Sequence variants of a nanobody directed at bacterial dihydrofolate reductase

The target was a bacterial dihydrofolate reductase: MAQIILIAAMAENRVIGRDNKLIWHIPSDLRHFKQLTLGQIVVMGRRTFESIGRPLPKRTNVVITRSPHFQPEGVHVFHSLFEALEAFRKSDRIYIAGGADIYRQALPIADLMELTIVHRMYAGDAYFPEWNPSEWETVQTTHTTDTDGTQLVSLSFVTLRRVKKDEKYSYRG

The starting nanobody, numbered sequentially along its chain, was: QLQLVESGGGLVQAGGSMRLSCAASRNFANNVMGWHRQAPGKQRELVAKIGPGWTLYADSVKGRFTISRDNTKNTVYLQMNSLKVEDTAVYYCAAFPTRTGEPYWGQGTQVTVSS

The two are predicted to dock like this:
Amino acid sequence: MAQIILIAAMAENRVIGRDNKLIWHIPSDLRHFKQLTLGQIVVMGRRTFESIGRPLPKRTNVVITRSPHFQPEGVHVFHSLFEALEAFRKSDRIYIAGGADIYRQALPIADLMELTIVHRMYAGDAYFPEWNPSEWETVQTTHTTDTDGTQLVSLSFVTLRRVKKDEKYSYRG
Amino acid sequence: QLQLVESGGGLVQAGGSMRLSCAASRNFANNVMGWHRQAPGKQRELVAKIGPGWTLYADSVKGRFTISRDNTKNTVYLQMNSLKVEDTAVYYCAAFPTRTGEPYWGQGTQVTVSS
């Protein structure tokens, strides 16, 4: 079974975007995203894909949309998250890269979260979903400083793992 | 309306330890909570913040102070070790709502570090 990994950059108030666009430009986060996803399956909603503007190079690009006419070159298109996950169920890893609706659907079944915390509060209209902190453990944290335009900003790269309380009774095939 | 009540302040000798508590009137497990301080004649400054799965510290307290959260009690703590006279300040608990930019502040608790 594929490991389901949410990958997201968010403000401290969990904002991930405004008007279907990112609200910061932080080079170290972009490099971190690339380093984690290179060679991997990346699943996103249509609006997120369109904000990127082109398929991510050297990755398997998967787009979720209900639109029957959305068929860009170089991507796999599915009408639901479930269909996409079933199509790639035998892969090692599947990265979920947003947007807000796709994160919300994937969170209940995710095994890992690779979060970038941008240590500021931002105004926005798209949010990463709340999660129950008792269901997750932090397994790695790296802190760094970078710029967003002309201003310094602190970042944390945080890896969270779902707590496996009932491993003895899991339904592994 | 969110209410924040700090406790645990007082007088302590340099090199000592003290723990501050901040009880929140409702669950804030998914919100950022923090401690700020204001010394006489100075502006309020960040001491530490805690969010779901992460913490952040001011350089001046790193290694000496620890922020933690007990979600069952809706309480955030600041454990302060190796206290210095420069740590003397009013310490304020803060909570950061997800939908607004303005924090909620407690009334503050005095910490006085004597030499």

All structures and effects described here came from computation, and none was measured by experiment.

(1) The first change was A29->G in CDR1 of the binder, where alanine rested against target P133. It was expected to leave the complex about as stable as with the starting design, which remained the reference. Glycine only grazed P133, while binder T98 gained a backbone hydrogen bond to target R14, so a small loss and gain may have cancelled.

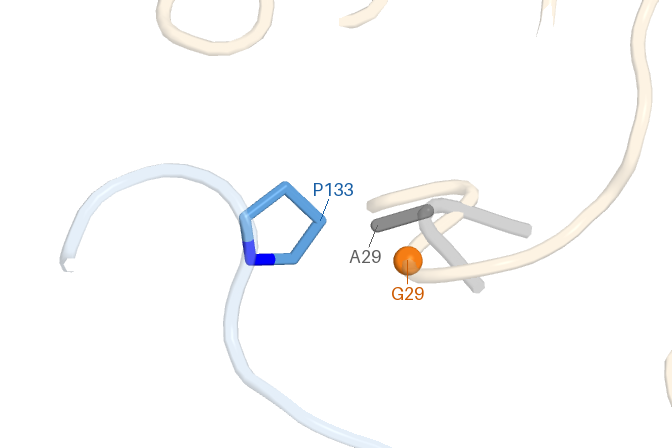
A29->G beside target P133, with the old side chain in gray, the new in orange and target residues in blue. Here and below, any dashes link polar atoms that lie close in one sampled model; a bond that most other predictions lack is treated as absent in the text.

(2) The change N30->H replaced a CDR1 asparagine that lay against target E130 and hydrogen-bonded to the backbone of target W131. Introducing it brought a large decline in predicted binding. No reliable pose emerged, but the bulkier ring perhaps could not reproduce the hydrogen bond of the compact amide.

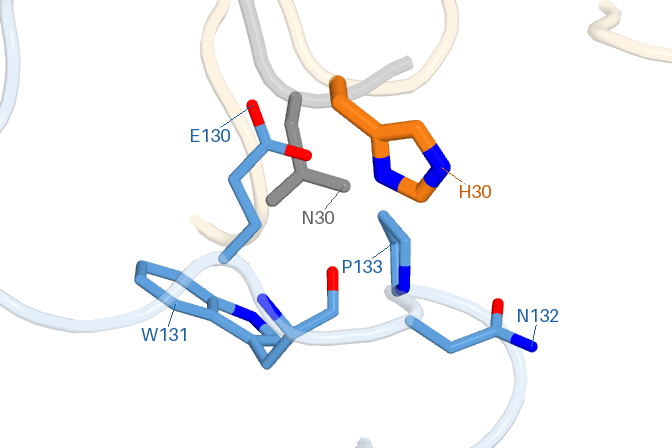
N30->H with target E130, W131, N132 and P133.

(3) In CDR2, W54->Q removed a tryptophan that spanned target E12, I117 and H119. Computed affinity worsened sharply. This variant could not be placed with confidence either, and glutamine presumably lacked the broad surface needed to cover those three residues.

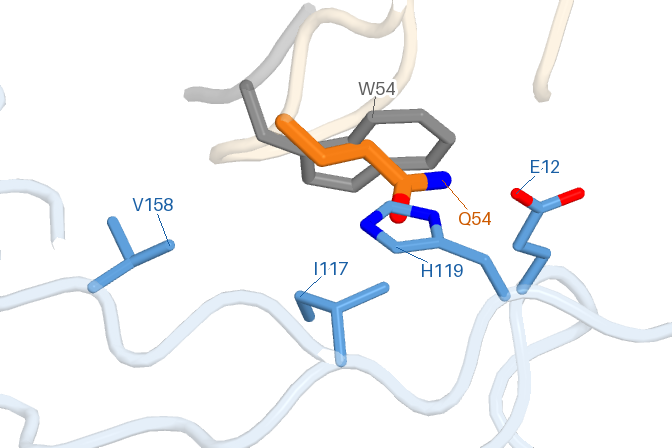
W54->Q, laid onto the reference pose, with target E12, I117, H119 and V158.

(4) The change F96->L altered a CDR3 residue that contacted target M121. The variant was predicted to bind more strongly than the reference and took its place. Leucine reached both E12 and M121 of the target, and binder P97 came against M121 as binder V32 lost that contact. A smaller, branched hydrophobic side chain probably fitted here more easily than the rigid ring.

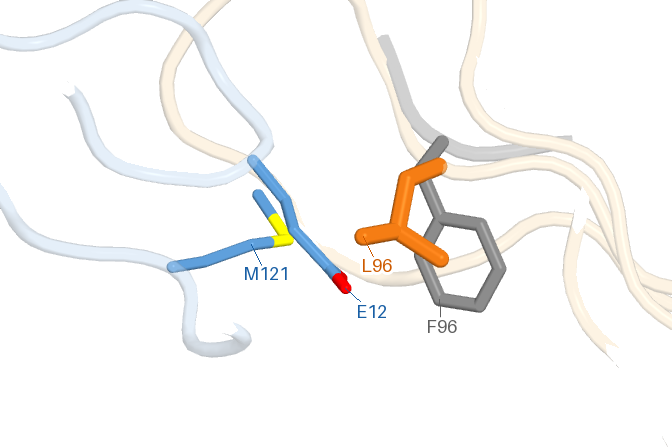
F96->L with target E12 and M121.

(5) Further along CDR3, T100->S trimmed a threonine that only brushed target N13, Y122, A123, G124 and Y127. The change was expected to leave binding essentially unaltered and was not retained. Serine sat just as loosely near target N13, M121 and A123, suggesting that the lost methyl group had contributed little.

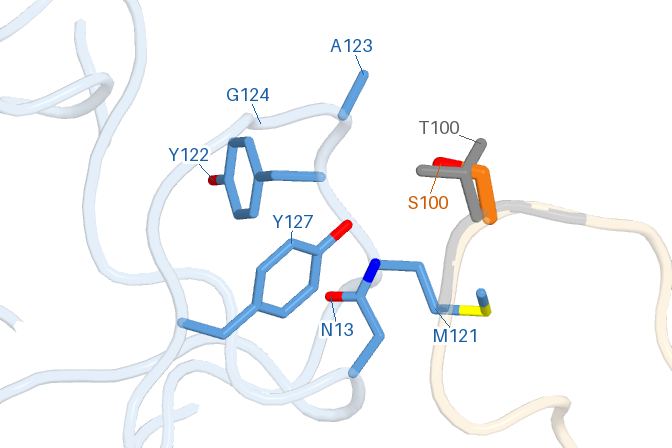
T100->S with target N13, M121 to G124, and Y127.

(6) The pair K49->R + L56->W replaced a lysine that lay along target E12 in a salt bridge and a leucine that touched target H119. Together they produced a decline in predicted binding. Arginine kept the salt bridge but not the close packing, tryptophan still met H119, and binder P97 lost contact with target M121. The added bulk apparently bought nothing, although neither change could be blamed individually.

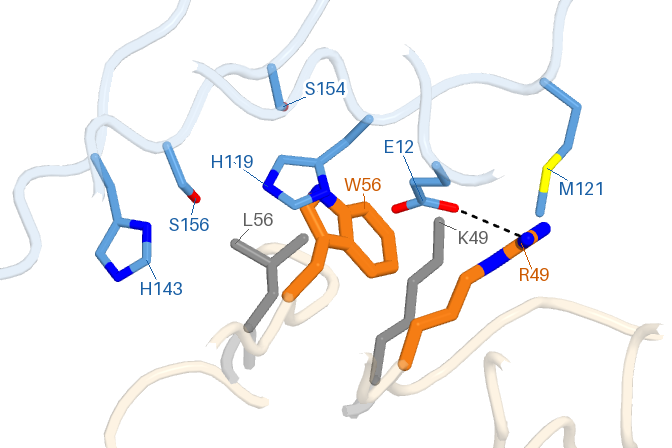
K49->R + L56->W with nearby target residues, including E12, H119 and M121.

(7) In T100->S + G101->T, the serine change was combined with replacement of a glycine that scarcely reached target M121. Modelled affinity improved, and both changes entered the reference. S100 formed a backbone hydrogen bond to target N13, and T101 settled against M121. Binder L96 also met N13, T98 hydrogen-bonded to target E130, and P103 replaced P97 against M121. Since serine alone had been neutral, the gain probably depended on T101, by itself or together with S100.

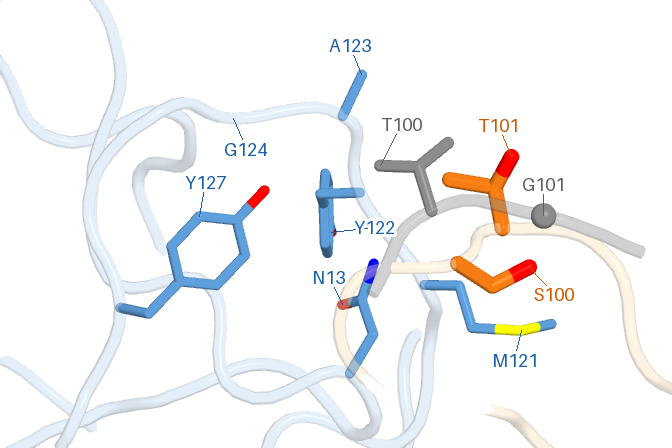
T100->S + G101->T with target N13, M121 to G124, and Y127.

(8) The change G53->M added a side chain to a CDR2 glycine whose backbone hydrogen-bonded to target T138. The variant was predicted to bind less strongly than the reference. Methionine touched target W131, P133, W136, E137 and L160, and binder T98 switched its hydrogen bond from target E130 to R14. The T138 bond was gone, and the new packing seemingly did not compensate.

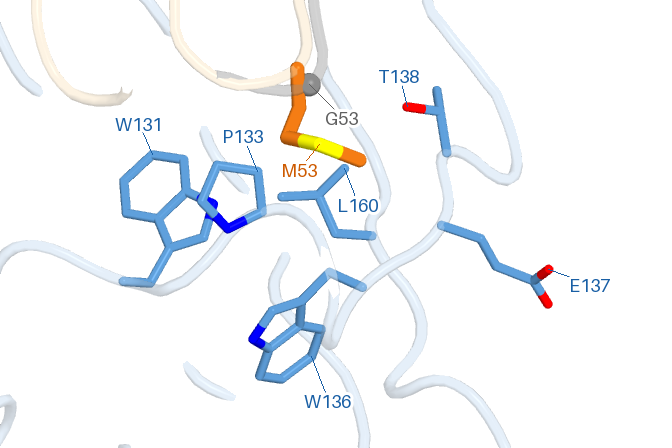
G53->M with target W131, P133, W136, E137, T138 and L160.

(9) Next, G53->Q put a polar side chain on the same glycine beside target T138. This was expected to weaken the complex. Glutamine hydrogen-bonded to target W131 and the backbones of P133 and W136, and leaned on P133 and L160. The T138 bond was again absent, suggesting that it mattered more than these additions.

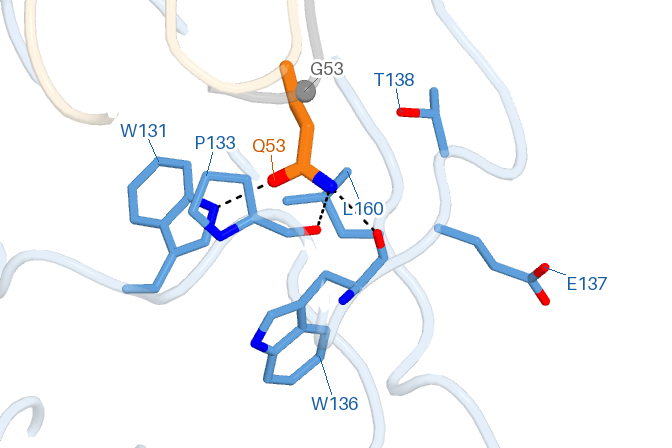
G53->Q with target W131, P133, W136, E137, T138 and L160.

(10) With G53->A, the glycine bonded to target T138 received only a methyl group. The result was a decline in computed binding. Alanine touched target L160 but lacked the T138 bond, while binder T98 met target R14 and P103 left target M121. As small, polar and long nonpolar replacements all fared worse, glycine probably allowed a backbone shape or close approach that the bond required.

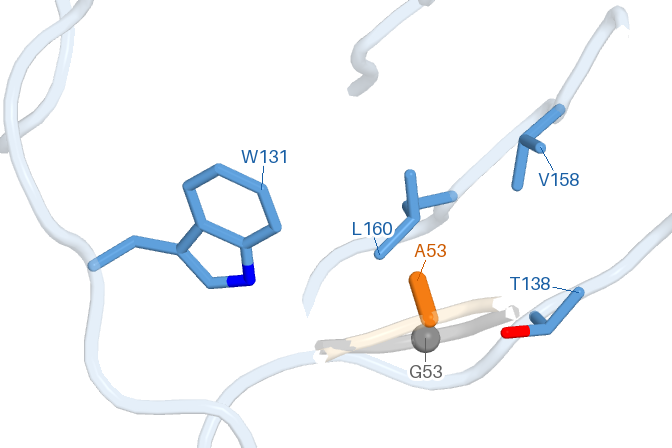
G53->A with target W131, T138, V158 and L160.

(11) The change L56->K placed a charge where leucine rested on target H119. Predicted affinity worsened. Lysine still touched H119, but CDR3 shifted: T98 exchanged target E130 for R14 as its hydrogen-bond partner, R99 bonded to the backbone of target N13 and escaped the like charge of R14, and P103 left target M121. These mixed shifts did not clearly explain the result.

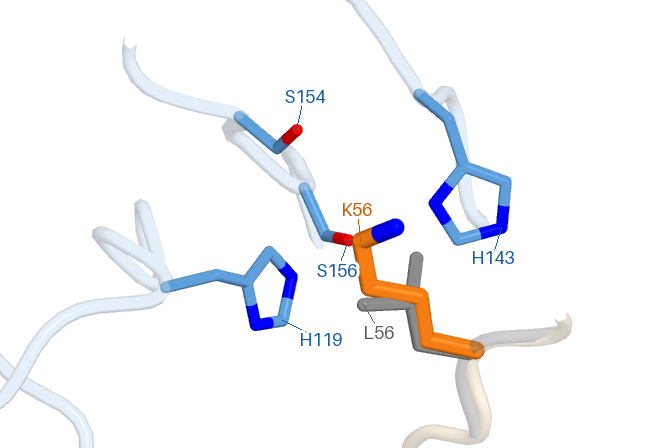
L56->K with target H119, H143, S154 and S156.

(12) In CDR3, R99->G removed an arginine that lay against target Y127, close to the likewise positive target R14. The variant was predicted to bind more strongly and became the reference. G99 formed a backbone-to-backbone hydrogen bond with target N13, and binder T98 gave up its bond to target E130 to nestle against R14 and Y127. Relief of charge repulsion and a more pliable backbone were the likely causes.

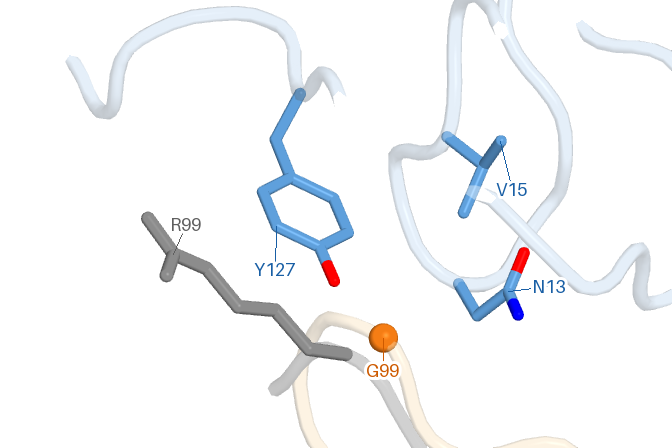
R99->G with target N13, V15 and Y127.

(13) The pair L96->A + T98->G cut back a leucine touching target E12, N13 and M121 and a threonine touching target R14 and Y127. It was expected to weaken the complex. Alanine retained only M121, and glycine made no lasting contact. Binder T101 gained contacts with target M121 and Y122, while P103 lost M121. Reduced packing probably explained the decline, although the two changes were not separated.

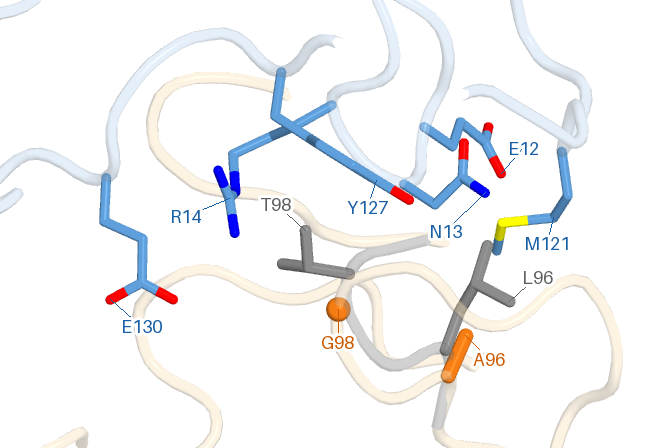
L96->A + T98->G with target E12, N13, R14, M121, Y127 and E130.

(14) In L96->D + P103->Y, the same leucine was replaced along with a proline that rested on target M121. Introducing both gave a large decline in predicted binding. Both new residues touched M121, but aspartate brought its negative charge close to target E12. Repulsion was a plausible cause, though a contribution from tyrosine could not be excluded.

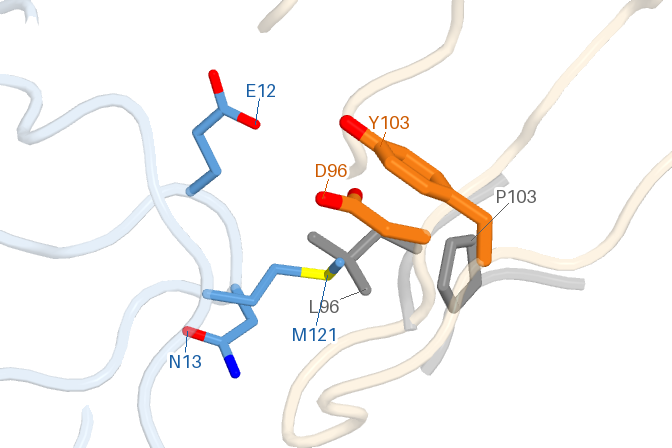
L96->D + P103->Y with target E12, N13 and M121.

(15) The pair S100->W + P103->L replaced the serine whose backbone bonded to target N13 and the proline against target M121. Computed affinity was roughly maintained, and the reference stood. Tryptophan preserved the N13 bond, whereas leucine had no stable target contact. A bond made through the backbone presumably placed few demands on the side chain.

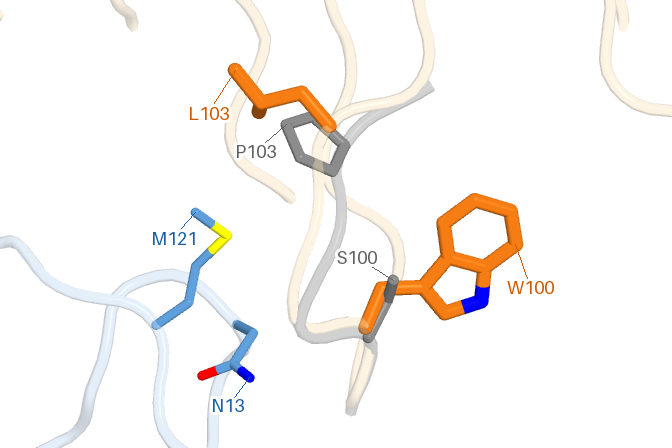
S100->W + P103->L with target N13 and M121.

The best design overall was that of trial 12, carrying F96->L + R99->G + T100->S + G101->T. Its interface was modelled with confidence, and its predicted binding was far better than that of the starting design.

Its sequence was: QLQLVESGGGLVQAGGSMRLSCAASRNFANNVMGWHRQAPGKQRELVAKIGPGWTLYADSVKGRFTISRDNTKNTVYLQMNSLKVEDTAVYYCAALPTGSTEPYWGQGTQVTVSS

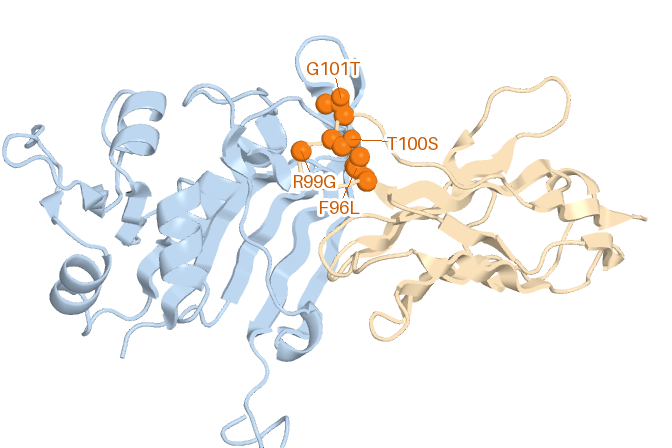
The whole final complex, with the target in pale blue, the binder in pale orange and side chains that differ from the start as orange spheres.

Taken together, the predictions favored a binder that kept its CDR1 and CDR2 anchors: a compact amide at N30 for the backbone of target W131, glycine at 53 for target T138, and a broad aromatic at W54 across target E12, I117, H119 and V158. K49 against target E12 and L56 against target H119 were also preferred to the alternatives tried. In CDR3, they favored a medium-sized hydrophobic residue at 96, T98 against target R14 and Y127, glycine at 99, and S100 with T101, so that the backbone of 99 and 100 could bond to target N13. The side chains at 100 and 103 appeared more tolerant. The predictions disfavored side chains at 53, joint truncation of 96 and 98, and like charges across the interface, whether an acid near target E12 or arginine near target R14.